Researcher: The target is PTS sugar transporter subunit IIA from Limosilactobacillus fermentum.

Target sequence: MSLNVVLKKFTQISSYDEWIDKIFSVVKTGLPKNDIIRNINYRDSLGSSRIDKNLILPHIVNGELQESYVVISQINKAVRYIDCKPVSNAIVVVSKPNDPSVGSFIDRLVDDEFIQRICNGKLNNQKLRELLKGKR

Starting minibinder: MKVKFTKKEEKKVKKLEKLYKRIMKVQEEEVKKLGLTKEQAEEGYRLFLKYTINGQYLPLKEVFEKVLKEDKK

Predicted starting complex, target first:
């Protein structure tokens, strides 16, 4: 069982809504983009997903998914999140119900070094691959 | 509400306590607005962990609000 973990960096993003729209314009989950965005907006309406000073974790579950996705996304200029505080790093989880691989990924978020390496501005595809190998 | 964990789940709960503490540190202002008693906070903590180990990472605010509605004060 494999989890799709991808890194997406953007420039010229001016709002959280634009950021999420851009992510799912380029990450194809097999579901309509607007359905995923609607799921995320509903989840945000129930409470903040912030897990660190400069990191949010929008996590949704959708039973229509064929595979789960983790999108690690970074923007060059912070935007205001729903809590009115700046953020420039996101880990967006779009999960099948009860997917153990998502749980294993979430377990990594307890590690301060893991969070720091995601948020330090130096992450690229090679470093992400190296970071994830310690999780195998 | 009495959340119970199996022996298998207890190991995972211990690991996730750090994640919960990280989240509380950055969401303190939102959580304080809920006005939880110590008992309600403990109940919400355990409920959040139960959801999370079952793959249901719910907003912490939503979990605490469920506890508040159950206790209605």

Modeller: Every structure and effect described here is predicted by computation, not measured.

Researcher: The first step is V31I, in the binder's first helix, where Val31 makes no lasting contact with the target. How does it change affinity?

Modeller: Probably raises it, so this design becomes the parent, the base for further swaps. Ile31 makes no lasting contact either, leaving the gain unexplained.

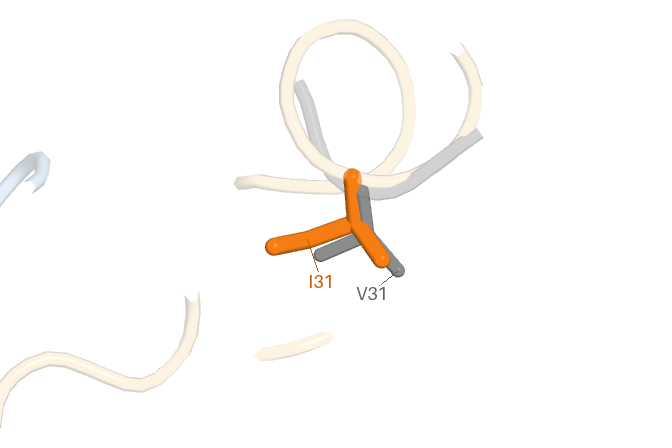
V31I, with no target residue near enough to draw; close-ups show old side chains in gray, new ones in orange and target residues in blue. Here and below, any dashes link polar atoms that lie close in one sampled model; the text goes by what most predictions agree on, which may be fewer bonds.

Researcher: Next is V26A+E62L. Val26 rests against the target's Arg50, Ile51 and Asp52, and Glu62, in the third helix, against its Leu46. Which way does affinity move?

Modeller: Upward, in the prediction, and both swaps carry forward. Ala26 keeps the same neighbours, while Leu62 only grazes Leu46. A smaller side chain at 26 may let the helix sit closer, but neither swap can be credited alone.

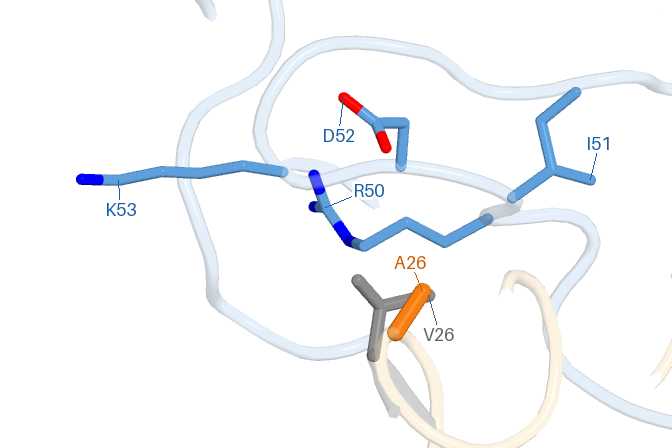
V26A beside the target's Arg50, Ile51 and Asp52.

Researcher: In E30K+Y57F, Glu30 hydrogen-bonds to the target's Ser48 backbone, and the loop residue Tyr57 lies against its His59 and Ile106. How does this compare with the parent?

Modeller: It is predicted to bind worse, so the parent stays. Lys30 loses the hydrogen bond, while Phe57 keeps both contacts and adds the target's Leu57. Either the charge reversal or the missing hydroxyl could be responsible.

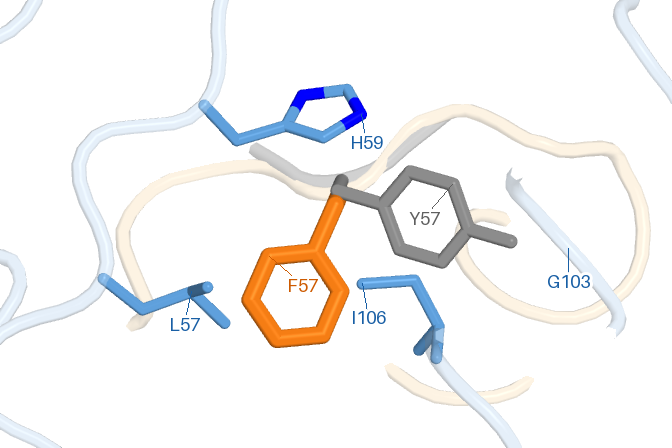
Y57F among the target's Leu57, His59 and Ile106.

Researcher: What does K18M+R22N do to affinity? Lys18 touches the target's Val110 and pairs with Asp112. Arg22 lies on its Ile51, forms salt bridges with Asp52 and Asp112, and hydrogen-bonds to the backbone of Leu109 and Val110.

Modeller: Probably lowers it sharply, and both are dropped. Met18 still touches Val110, but Asn22 manages only a hydrogen bond to Asp112. This acidic patch likely needs long, positively charged partners, and neither replacement is one.

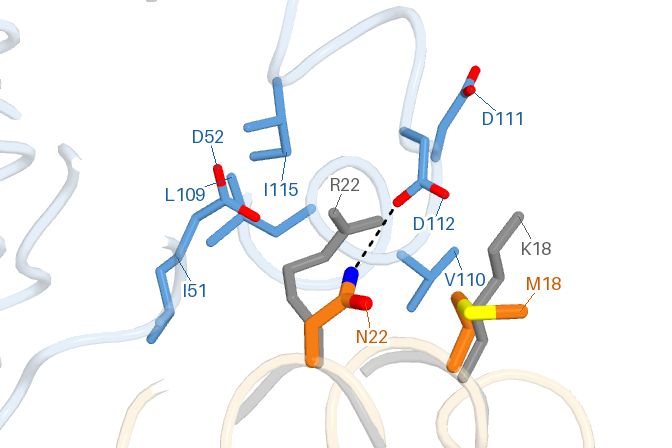
R22N and K18M near the target's Ile51, Asp52, Val110 and Asp112.

Researcher: L19V shortens a first-helix residue that leans on the target's Leu109. Where does affinity go?

Modeller: Nowhere much, by the prediction, and the parent keeps leucine. Val19 leans on the target's Val110 instead, so this hydrophobic patch seems to accept either side chain.

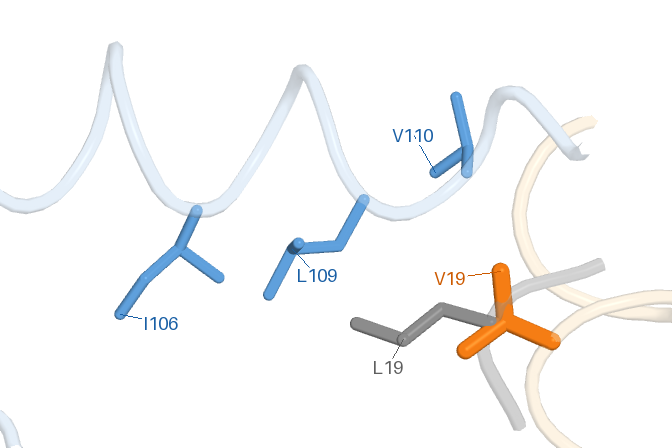
L19V near the target's Ile106, Leu109 and Val110.

Researcher: Now K12R+P59Y. Lys12 just brushes the target's Asp107, and the binder's loop residue Pro59 nestles against Arg43, Leu46 and Gly47. How does it fare against the parent?

Modeller: Predicted binding is far worse, and neither is kept. Yet Arg12 bridges to Asp107 and bonds to the target's Gly103 backbone. Tyr59 trades Leu46 for the target's Ser49 and bonds to its His59 backbone. Losing a compact, rigid proline may distort the loop enough to outweigh these new bonds.

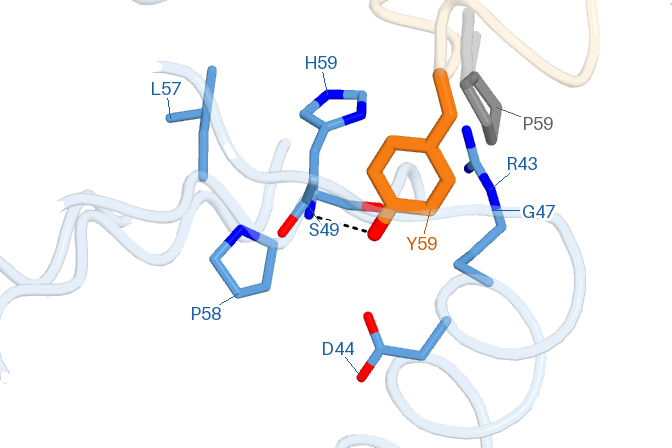
P59Y near the target's Arg43, Gly47, Ser49 and His59.

Researcher: G55S+L58M alters two binder loop residues with no lasting target contact. Does affinity change?

Modeller: Probably not, and the parent stands. Ser55 and Met58 also stay clear of the target, which may be why they matter little here.

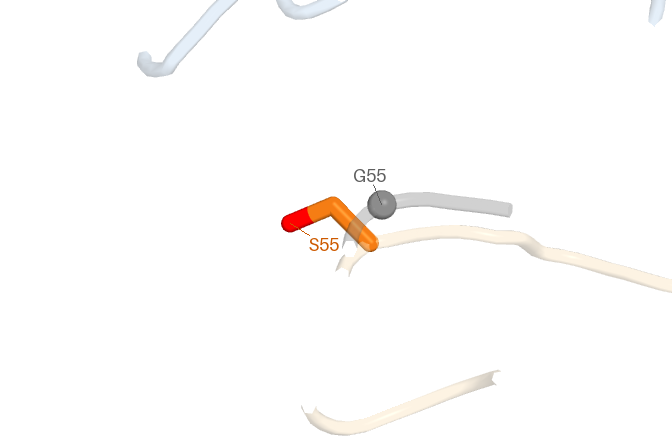
G55S, with no target residue within drawing range.

Researcher: K12R+G55S combines two earlier swaps, at the lysine brushing the target's Asp107 and the glycine that touches nothing steadily. Which direction does affinity take?

Modeller: It is expected to stay put, so neither carries forward. Arg12 again bridges to Asp107, and Ser55 grazes the target's Asn98. Since arginine is tolerated here, P59Y is the likelier cause of the earlier large loss.

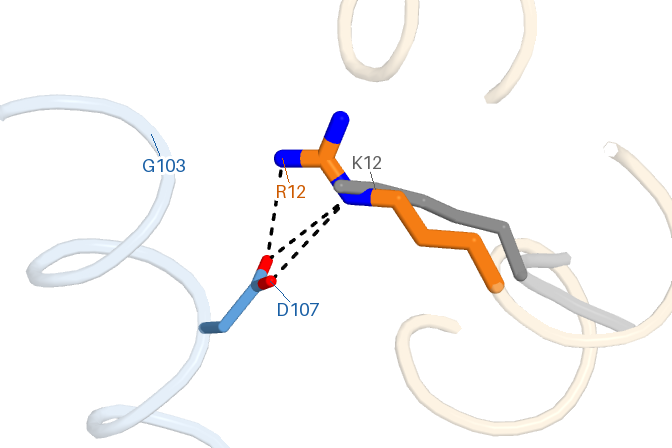
K12R beside the target's Gly103 and Asp107.

Researcher: Then comes A26V+E30W. Ala26 sits against the target's Arg50, Ile51 and Asp52, and Glu30 bonds to its Ser48 backbone. How does binding compare?

Modeller: It is predicted to be far worse, and the parent remains. No reliable bound arrangement emerges, so there are no contacts to read. The starting design accommodated Val26, which casts suspicion on the bulky Trp30 or the combination.

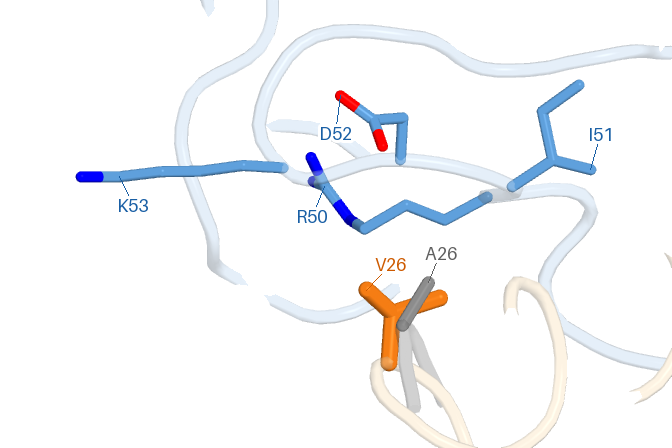
A26V by the target's Arg50, Ile51 and Asp52.

Researcher: R22N+A26D+E30D changes those two positions along with Arg22, the partner of the target's Asp52 and Asp112. What happens to affinity?

Modeller: It probably falls a long way, and all are discarded. The binder's placement is again uncertain. Removing a positive charge and putting Asp26 beside the target's Asp52 could cause repulsion, though the swaps cannot be separated.

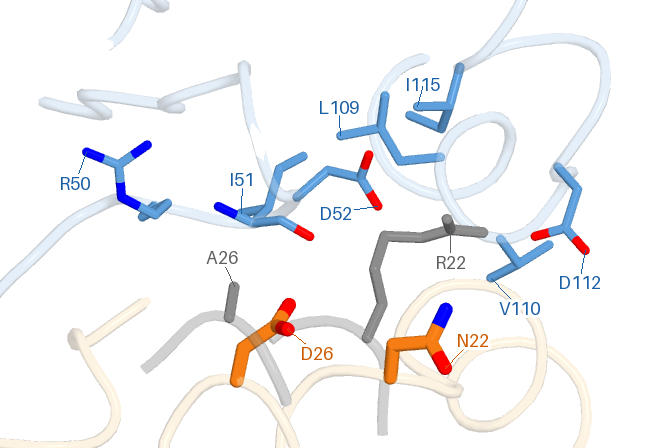
R22N and A26D, laid onto the parent's pose, near the target's Ile51, Asp52 and Asp112.

Researcher: In Q27Y+Y57V, Gln27 touches the target's Ser48 and hydrogen-bonds to the backbone there and at Arg50, while Tyr57 covers its His59 and Ile106. Which way does affinity go?

Modeller: Steeply downward, in the prediction, so the parent holds. With no trustworthy complex, I can only infer that tyrosine cannot reproduce glutamine's amide bonds, or that valine is too short to fill its site.

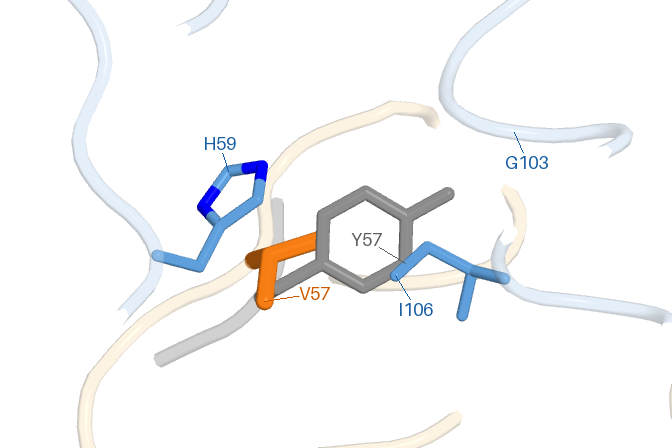
Y57V, overlaid on the parent's pose, near the target's His59 and Ile106.

Researcher: G55S+Y57I+L62E changes the uncontacted Gly55, replaces Tyr57 on the target's His59 and Ile106, and restores glutamate where Leu62 grazes its Leu46. How does it compare with the parent?

Modeller: It is predicted to bind better and becomes the new parent. Ser55 bonds to the backbone of the target's Asp99 and Gly103. Ile57 keeps the tyrosine's neighbours and bonds to His59 through its own backbone. Glu62 rests on Leu46 with a backbone-to-backbone bond, and the binder's Gln56 now meets the target's Val61. Ser55 showed no benefit alongside Tyr57, so the swaps may cooperate to reseat the loop.

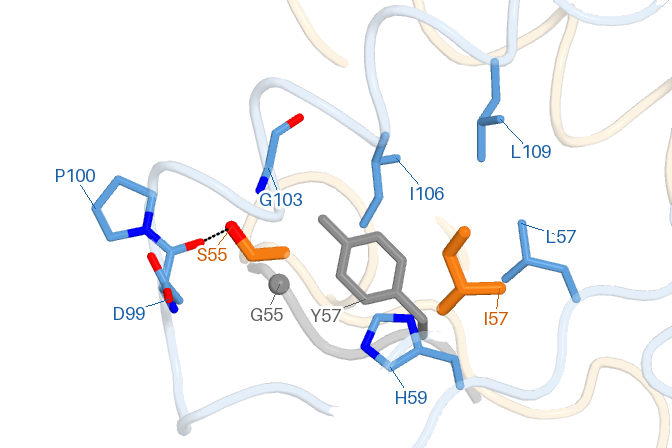
Y57I and G55S near the target's His59, Asp99, Gly103 and Ile106.

Researcher: Q27N+N54H shortens the glutamine bonded to the target's Ser48 and Arg50 backbone, and replaces a second-helix residue that skims its Asn98. How does affinity respond?

Modeller: It probably drops, and neither is kept. Asn27 still bonds to Ser48 and the Arg50 backbone, but loses the Ser48 backbone bond and the close fit there. His54 still only skims Asn98, so the shorter reach at 27 is the likelier cause.

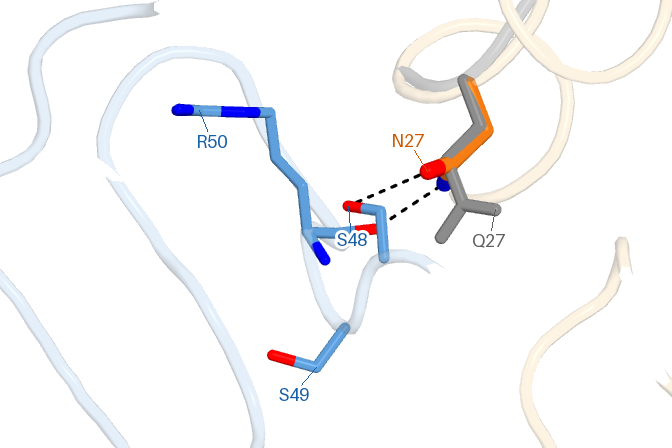
Q27N beside the target's Ser48, Ser49 and Arg50.

Researcher: I23K replaces a first-helix residue resting on the target's Ile51. Where does affinity move?

Modeller: Downward, as modelled, so isoleucine stays. Lys23 still touches Ile51 but brings its charge near the target's Arg43. The binder's Leu19 loses its contact with Leu109, and Ser55 loses its hydrogen bonds, suggesting that repulsion unsettles the wider interface.

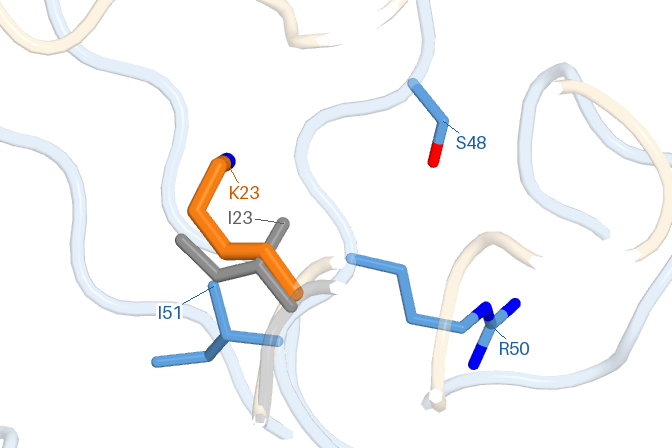
I23K near the target's Ser48, Arg50 and Ile51.

Researcher: Q27N+Q56D pairs the same shortening at the target's Ser48 and Arg50 with a swap of Gln56, which lies on its Val61. Is it better or worse than the parent?

Modeller: Predicted binding is worse, and the parent is unchanged. Asp56 keeps Val61 and gains a salt bridge with the target's Arg43, but Asn27 again misses the Ser48 backbone, and the binder's Pro59 slips off Leu46. Q27N is the common suspect.

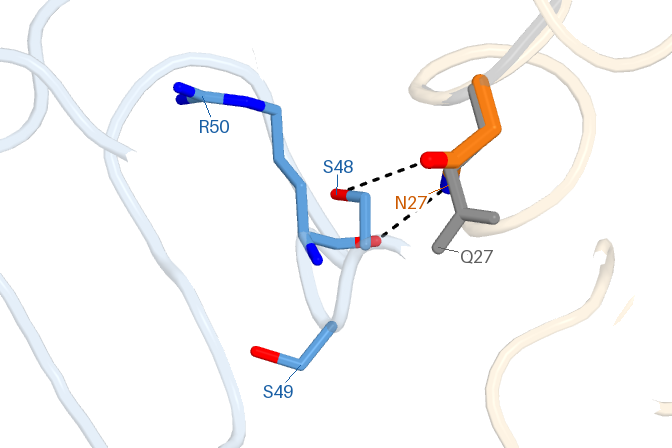
Q27N against the target's Ser48, Ser49 and Arg50.

Researcher: What does N54H alone do to affinity, at the position skimming the target's Asn98?

Modeller: Probably leaves it unchanged, so it is not adopted. His54 is just as peripheral, which strengthens the case that Q27N caused the loss when the two were paired.

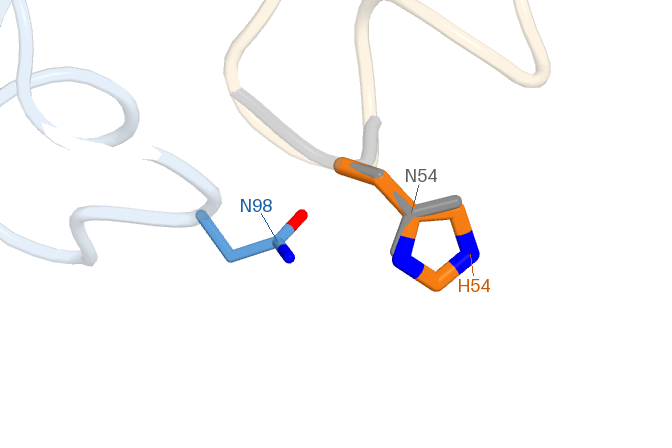
N54H beside the target's Asn98.

Researcher: Which design is best overall?

Modeller: The parent from step twelve, which differs from the start by V26A+V31I+G55S+Y57I. It is predicted to bind far better than the start, with a confidently modelled interface.

Final sequence: MKVKFTKKEEKKVKKLEKLYKRIMKAQEEEIKKLGLTKEQAEEGYRLFLKYTINSQILPLKEVFEKVLKEDKK

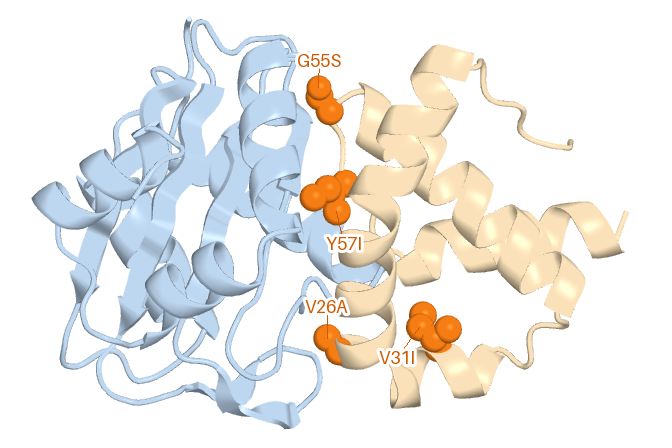
The final complex, with the target pale blue, the binder pale orange and side chains that differ from the start as orange spheres.

Researcher: What does this target want from a binder?

Modeller: On the binder's first helix, the predictions favor long, positive side chains at 18 and 22, facing the target's acidic patch around Asp112. They favor hydrophobic residues at 19 and 23, against its Leu109 and Ile51, and glutamine at 27 to reach its Ser48 and Arg50 backbone. The best design also has a small alanine at 26 and glutamate at 30.

In the binder's loop, they favor Ser55 together with Ile57, supplying hydrogen bonds and a nonpolar contact with the target's His59 and Ile106, plus Pro59 against its Arg43, Leu46 and Gly47.

They argue against positive charge at 23 and a shorter amide at 27. Less certainly, because these came with other swaps, avoid stripping the charges at 18 and 22, an acid at 26, or bulky aromatics at 27, 30 and 59. An extra salt bridge alone does not ensure better predicted binding.